Design review of a nanobody against a Dehalococcoidia heme-binding protein

The starting design is a 118-residue nanobody (VHH) that lies across a largely helical face of a heme-binding protein from a Dehalococcoidia bacterium. The target sequence may be just one domain of that protein. All structures and binding outcomes described here come from computation, not measurement.

Target sequence: MSLTLQEAEKIVDGALAKAAELGIKISAAVLDAGGRLIAFKRMDKATWASVYGSQGKALASVSFGQTSGNLQARAEAPIIRGIAHLEGGHMIPSQGAVPIIRDGSVVGACGVGGGTAQEDEDCANAGLKAIS

Starting nanobody: EVQLQESGGGLVQAGGSLRLSCAASGSTFSRLIVGWYRQAPGKQREVVAVILWNGRALYVDSVKGRFTISRDNAKNTVYLQMNSLKPEDTAVYYCNVIDVWKDEPDEWGKGTLVTVSS

Backbone model:
Amino acid sequence: MSLTLQEAEKIVDGALAKAAELGIKISAAVLDAGGRLIAFKRMDKATWASVYGSQGKALASVSFGQTSGNLQARAEAPIIRGIAHLEGGHMIPSQGAVPIIRDGSVVGACGVGGGTAQEDEDCANAGLKAIS
Amino acid sequence: EVQLQESGGGLVQAGGSLRLSCAASGSTFSRLIVGWYRQAPGKQREVVAVILWNGRALYVDSVKGRFTISRDNAKNTVYLQMNSLKPEDTAVYYCNVIDVWKDEPDEWGKGTLVTVSS
């Protein structure tokens, strides 16, 4: 089952709610299974870099069906570099995004930028819990 | 570890077609991400096409509309269908695989030569 806009918006809002709880300013992005943006929000005062970090990490997560943090050690593998190249250089294989899995299939990903690597991942996970 | 066997290279006239195969064993094939790369003499190896575990295919611009990457999980094989071949496509073609669910390095095939004559 594909993610709906309503589900993606709930995920983004859940991530932002977690960021508020942690006292940090973030951007959060939800991509569909094909790596295309469904929903995005940027908190006031979240850094410019968080806009690209959230989306790039989500692209890495959905492309490989794993957390983007799990990819960091292998970011230089030829096929990961090849995918990054073919995606136009927008993919960021570093911690802060998690895949959205439904019935064993990856249906999208949520990515967060603006906090520490772990804070970003925690916010993304909190977003996923908002639709469970 | 993954064992790879490439096949399907050869000599073909411009405008012709070839189908390359990359057969993989020793891993859970349905989770593999497979890429085709090529290296012309004196040039760097470049990515040509990648197929993700979910079947999504990505291509370098110079081959879009001419090459098709596909996978057959029942046969543990990835194919590269190369149509409308040009002399510029002449290269050794390599497959590269990675299982992102295991902590193992990527694996390269030994390569298969494609020669496109004018």

Residues are numbered sequentially along each chain, not by an antibody scheme. The binder's Ile33 in CDR1, Val50, Leu52 and Leu58 in CDR2, and framework Val47 cover a hydrophobic target patch that includes Phe64, Ile79, Ile83 and Leu86. Framework Tyr37 and Trp108 rest against the target's Pro78. Binder Trp53 and Arg56 add polar contacts, while CDR3 runs past the target's Gln66 and Arg74. Each variant is built on the current lead, initially this design, and compared with it.

Variant 1. The edit is Trp101 to Phe, in CDR3, where the tryptophan lies against the target's Gly65. The model finds binding about as likely as before, and the current lead stays. The phenylalanine only grazes the target's Phe64, Gly65 and Gln66, which suggests that the larger ring contributes little in this setting.

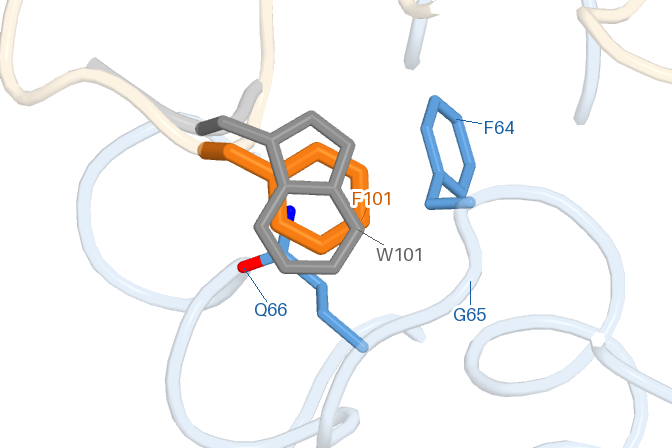
Trp101 to Phe near the target's Phe64, Gly65 and Gln66, with the old side chain gray, the new one orange and target residues blue, as in all close-ups. Throughout, dashed lines are the polar contacts of just the one model drawn; a bond that most other predictions lack is treated as absent in the text.

Variant 2. Val50 in CDR2, which contacts the target's Ile79, Ile83 and Leu86, becomes Ala. The modelled interface improves, and this variant becomes the current lead. Alanine reaches only the target's Ile83, so the gain does not come from added contact. A smaller side chain may let the surrounding residues settle more comfortably against the helix.

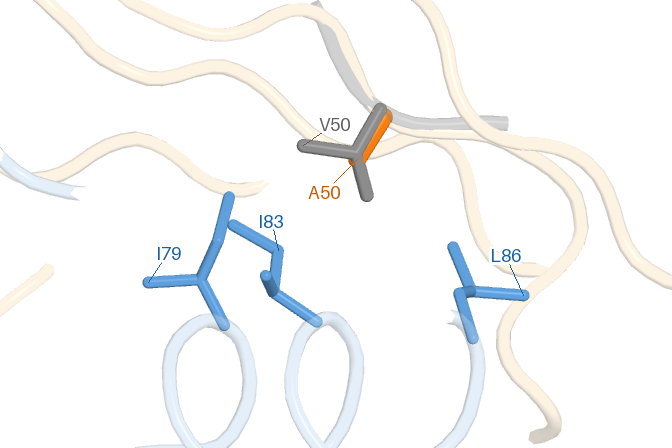
Val50 to Ala, with the target's Ile79, Ile83 and Leu86.

Variant 3. Ile33 in CDR1 sits against the target's Phe64 and Ile79, and the edit is Ile33 to Asn. This is predicted to be advantageous, and it is carried forward with Ala50 in the current lead. The asparagine hydrogen-bonds to the backbone of target Ser63 while touching Phe64 and Ile83. Elsewhere, binder Asn96 gains contact with target Pro78, and Ala50 loses contact with target Ile83. The amide probably helps by satisfying a backbone polar group beside the hydrophobic patch, which isoleucine cannot do.

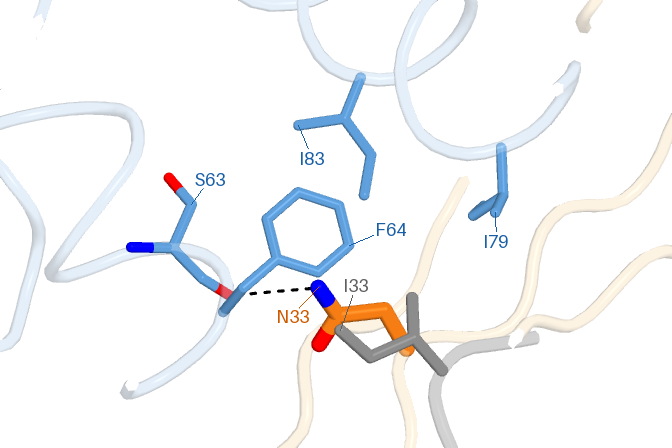
Ile33 to Asn, with the target's Ser63, Phe64, Ile79 and Ile83.

Variant 4. The edit is Asp99 to Ile, at a CDR3 position that only brushes the target's Arg74 in the current lead. It is expected to hurt and is not kept. Isoleucine makes marginal contact with target Gln66. Binder Ile98 and Trp101 gain contacts around target Phe64 and Gly65, but Asn33, Val47 and Leu52 lose theirs with target Phe64, His85 and Ser63, respectively. Such scattered changes suggest that the aspartate influences how CDR3 sits.

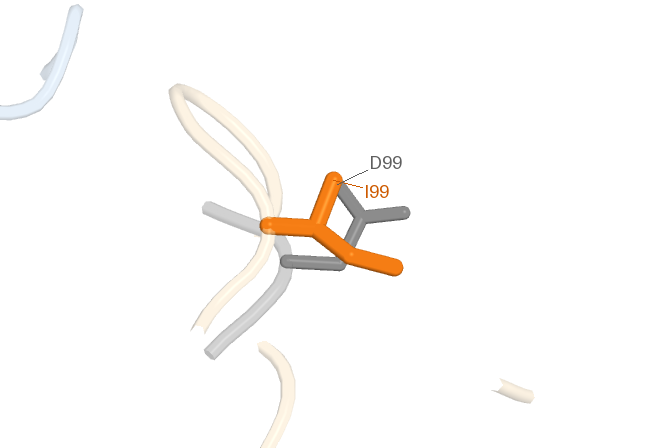
Asp99 to Ile, with the old binder laid onto the new pose and no target residue close enough to draw.

Variant 5. Trp101 to Phe is tried on the current lead, where this CDR3 tryptophan rests against the target's Gln66. The variant is far less likely to bind, by the model, and is set aside. It has no reliable placement on the target, so the contacts cannot explain the loss. The same edit was neutral before Ala50 and Asn33 were introduced, so a predicted tolerance need not carry over between backgrounds.

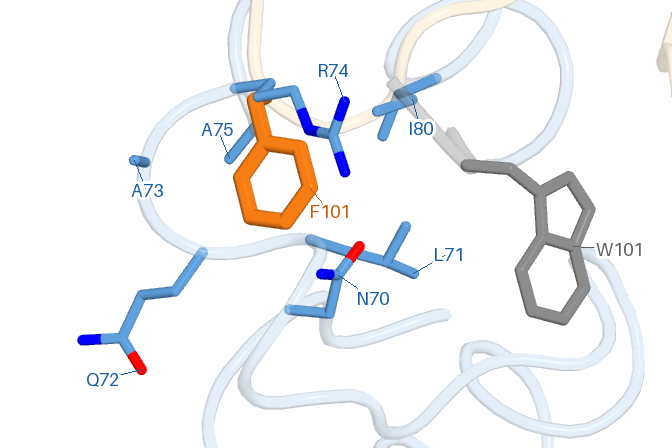
Trp101 to Phe, with the variant laid onto the earlier design's pose beside target residues Asn70 to Ala75 and Ile80.

Variant 6. Leu52 in CDR2, which nestles against the target's Ser63 and Ile83, becomes Tyr. The modelled interface deteriorates sharply, and the current lead stands. Tyrosine keeps those contacts and adds hydrogen bonds to target Ser63 and Glu87, but neighboring binder Trp53 loses contact with target Phe64. The ring may be too bulky here, at a cost the new hydrogen bonds do not repay.

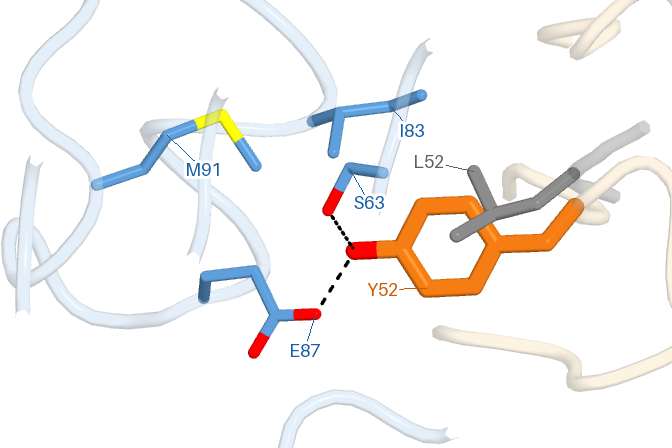
Leu52 to Tyr, with the target's Ser63, Ile83, Glu87 and Met91.

Variant 7. Val100 in CDR3 touches the target's Phe64, Gln66 and Leu71, and its backbone hydrogen-bonds to Gln66 and Arg74. The edit is Val100 to Pro. It is predicted to be severely damaging and is dropped. The model cannot settle on a bound arrangement. Proline has no backbone NH and restricts loop geometry, so it plausibly disrupts the hydrogen bonding at this position.

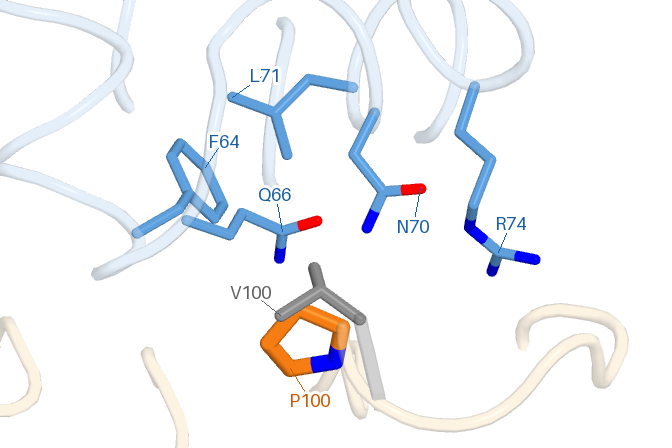
Val100 to Pro, with the target's Phe64, Gln66, Asn70, Leu71 and Arg74.

Variant 8. The binder's Gly35, at the end of CDR1 and just within reach of the target's Ile79, becomes Asp. This is expected to hurt badly, and the current lead is retained. No dependable complex emerges. A likely reason is that the edit forces a charged side chain into a tight space facing a hydrophobic stretch of helix.

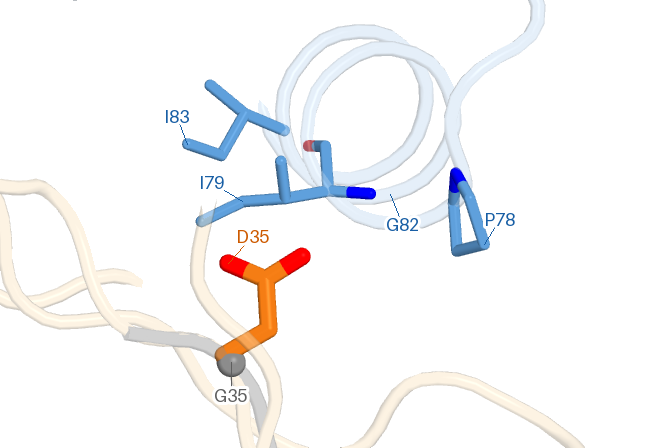
Binder Gly35 to Asp, with the target's Pro78, Ile79, Gly82 and Ile83.

Variant 9. The edit is Leu52 to Phe, replacing the CDR2 leucine that contacts the target's Ser63 and Ile83. By the model, this variant is much less likely to bind, and it is not adopted. Phenylalanine keeps both contacts and reaches target Phe64, but the nanobody moves on the target. Despite new contacts elsewhere, binder Asn33 parts from target Phe64 and Ile83, and Tyr37 loses its hydrogen bond to the target's Pro78 backbone. Taken with the tyrosine result, this points to aromatic bulk as the problem.

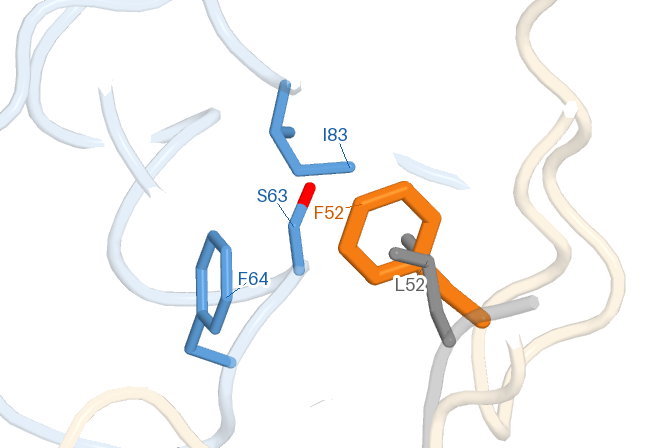
Leu52 to Phe, with the target's Ser63, Phe64 and Ile83.

Variant 10. Asp99, at the fringe of the target's Arg74, becomes Tyr. The modelled interface deteriorates, so the current lead keeps its aspartate. Tyrosine merely skims target Phe64 and Gln66, and the surrounding gains and losses repeat those seen with isoleucine. That different side chains cause the same rearrangement suggests that removing the aspartate is what matters.

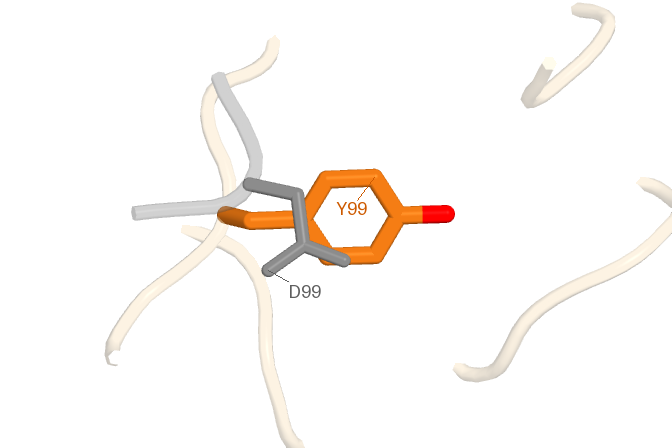
Asp99 to Tyr, with the old binder laid onto the new pose and no target residue near enough to show.

Variant 11. Arg56 in CDR2 forms a salt bridge with the target's Glu87 and hydrogen-bonds to the backbone of Gly34, though it also lies near the like-charged target Arg36. The edit is Arg56 to Glu. It is predicted to be damaging and is not carried forward. Glutamate retains only faint contact with target Gly34, while binder Leu58, Asn96 and Val100 also lose interactions. The salt bridge and hydrogen bond apparently outweigh any repulsion from the target's Arg36.

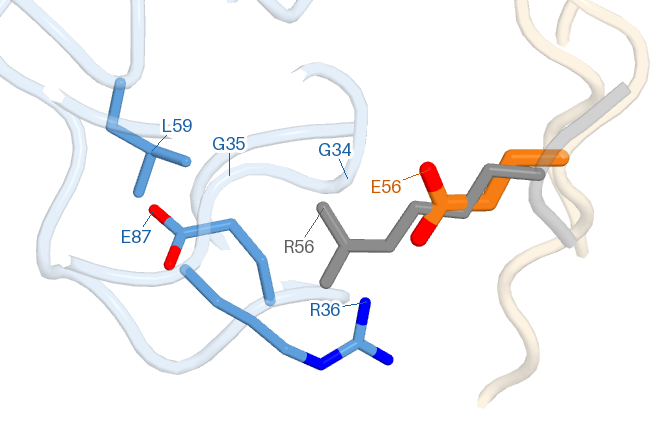
Arg56 to Glu, with the target's Gly34, Gly35, Arg36, Leu59 and Glu87.

Variant 12. The edit is Asn96 to Ile, at the base of CDR3, where the asparagine touches the target's Pro78 and hydrogen-bonds to the Ile79 backbone. The modelled interface deteriorates greatly, and the current lead is unchanged. Isoleucine contacts both target residues but cannot make that hydrogen bond. Binder Tyr37 trades its bond to the target's Ile79 backbone for one to Gly82, and Asn33 and Trp53 lose target Phe64 as Ile98 gains it. The amide likely helps hold the binder in register along this helix.

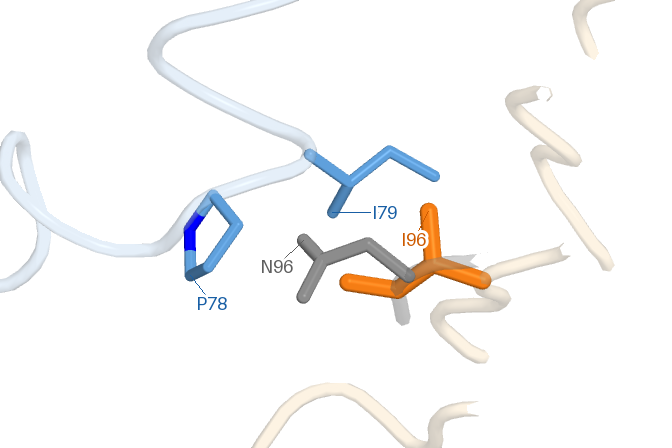
Asn96 to Ile, with the target's Pro78 and Ile79.

Variant 13. Val100, which meets the target's Phe64, Gln66 and Leu71 and makes backbone hydrogen bonds to Gln66 and Arg74, becomes Ile. The edit is expected to hurt and is left out. Isoleucine still touches target Phe64 and Gln66, but the Leu71 contact and the backbone bonds disappear. Even one extra carbon seems to keep the loop from seating closely.

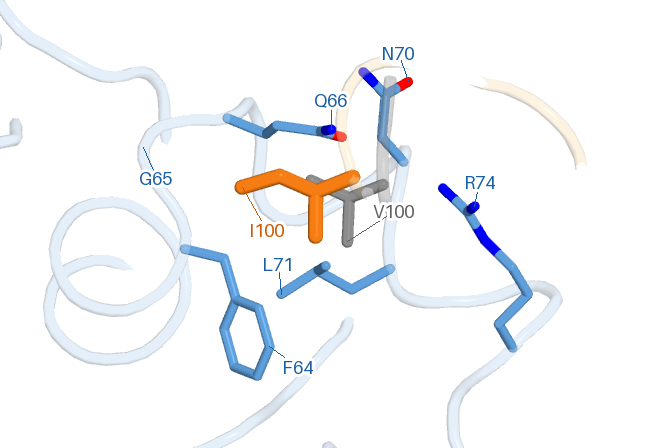
Val100 to Ile, with the target's Phe64, Gly65, Gln66, Asn70, Leu71 and Arg74.

Variant 14. The edit is Val100 to Glu, at the same CDR3 site against the target's Phe64, Gln66 and Leu71. The model makes binding far less likely, and the current lead stays. The variant cannot be placed on the target with any certainty. Although target Arg74 is nearby, a long, charged side chain probably fits poorly in a snug, partly hydrophobic site.

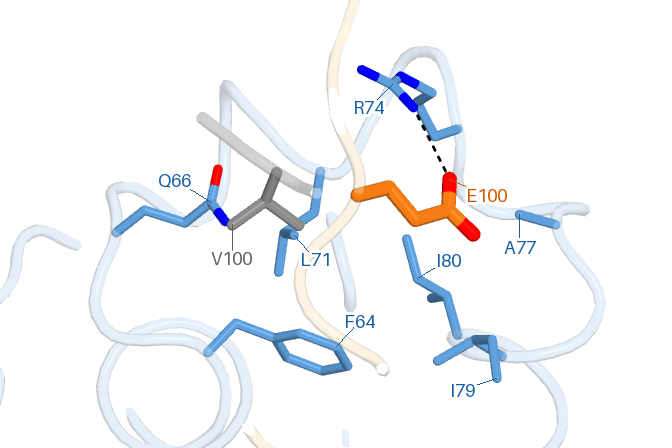
Val100 to Glu, with the target's Phe64, Gln66, Leu71, Arg74, Ala77, Ile79 and Ile80.

Variant 15. Asp99, in light contact with the target's Arg74, becomes Ser. This is predicted to be highly damaging and is not kept. Serine only brushes target Phe64 and Gln66. Binder Lys102 gains a backbone hydrogen bond to target Gln66 and Asp103 a salt bridge with target Arg74, but Asn33, Val47 and Leu52 lose the same contacts as with isoleucine and tyrosine. Size alone is therefore an unlikely cause, and the aspartate's charge or its effect on loop shape may be responsible. The contacts do not show why serine fares worst.

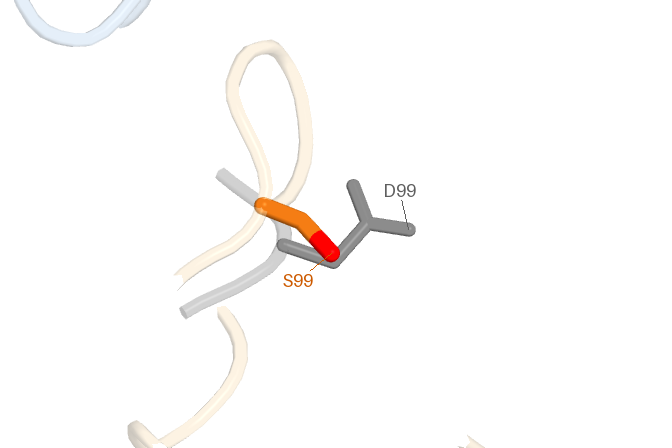
Asp99 to Ser, with the old binder laid onto the new pose and no target residue within drawing range.

Variant 16. Glu104 in CDR3 grazes the target's Arg74, and the edit is Glu104 to Arg. It is expected to hurt greatly, so the current lead remains. The arginine finds no consistent partner, and the nanobody repositions. It picks up other hydrophobic contacts, but binder Asn33 leaves target Phe64 and Ile83, and Tyr37 loses its bond to the target's Pro78 backbone. Reversing the charge near target Arg74 may repel the loop or alter its shape.

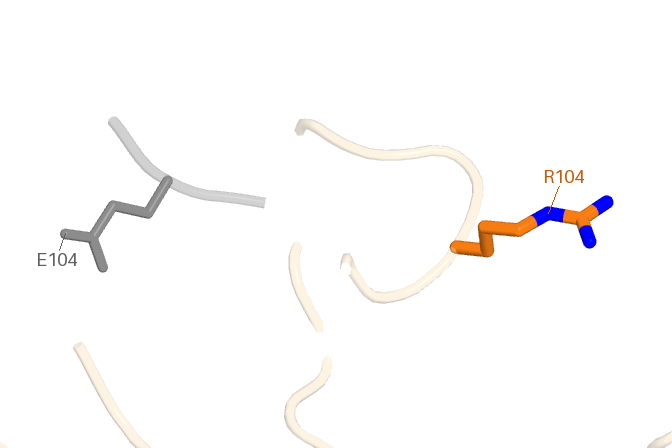
Glu104 to Arg, with the old binder laid onto the new pose and no target residue close enough to draw.

The best design overall is variant 3, which carries Val50 to Ala and Ile33 to Asn. By the model, it is far more likely to bind than the starting design, although confidence in its predicted interface is only moderate.

Final nanobody: EVQLQESGGGLVQAGGSLRLSCAASGSTFSRLNVGWYRQAPGKQREVVAAILWNGRALYVDSVKGRFTISRDNAKNTVYLQMNSLKPEDTAVYYCNVIDVWKDEPDEWGKGTLVTVSS

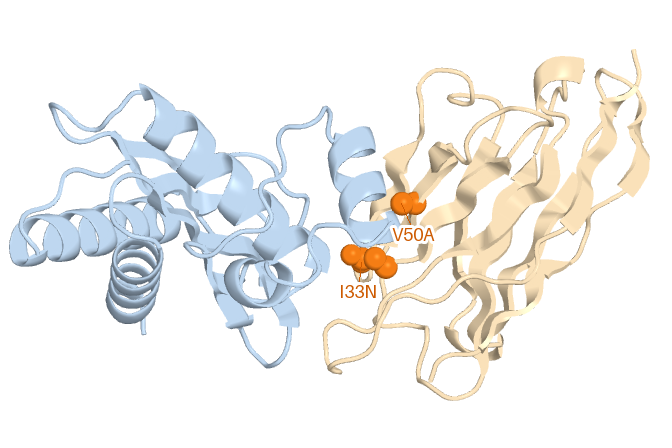
The whole final complex, with the target pale blue, the binder pale orange and the side chains that differ from the start as orange spheres.

The predictions favor a binder that covers this target's hydrophobic patch with modestly sized side chains and satisfies the backbone groups around it. Near the target's Ser63, Phe64 and Ile83, that means Asn at binder position 33, Ala at 50 and Leu at 52, with Trp53 hydrogen-bonding to the target backbone alongside. At the target's Pro78 and Ile79, binder Tyr37 and Asn96 supply hydrogen bonds, with Trp108 resting against the proline. Binder Arg56 provides the positive partner for target Glu87. In CDR3, the predictions favor Val100 for its close fit and backbone bonds, Trp101 in this background, and acidic Asp99 and Glu104 near target Arg74, despite their slight direct contact. They disfavor aromatics at binder position 52, Asp in place of Gly35, a hydrophobic replacement for Asn96, proline or larger side chains at 100, and charge reversal at 56 or 104.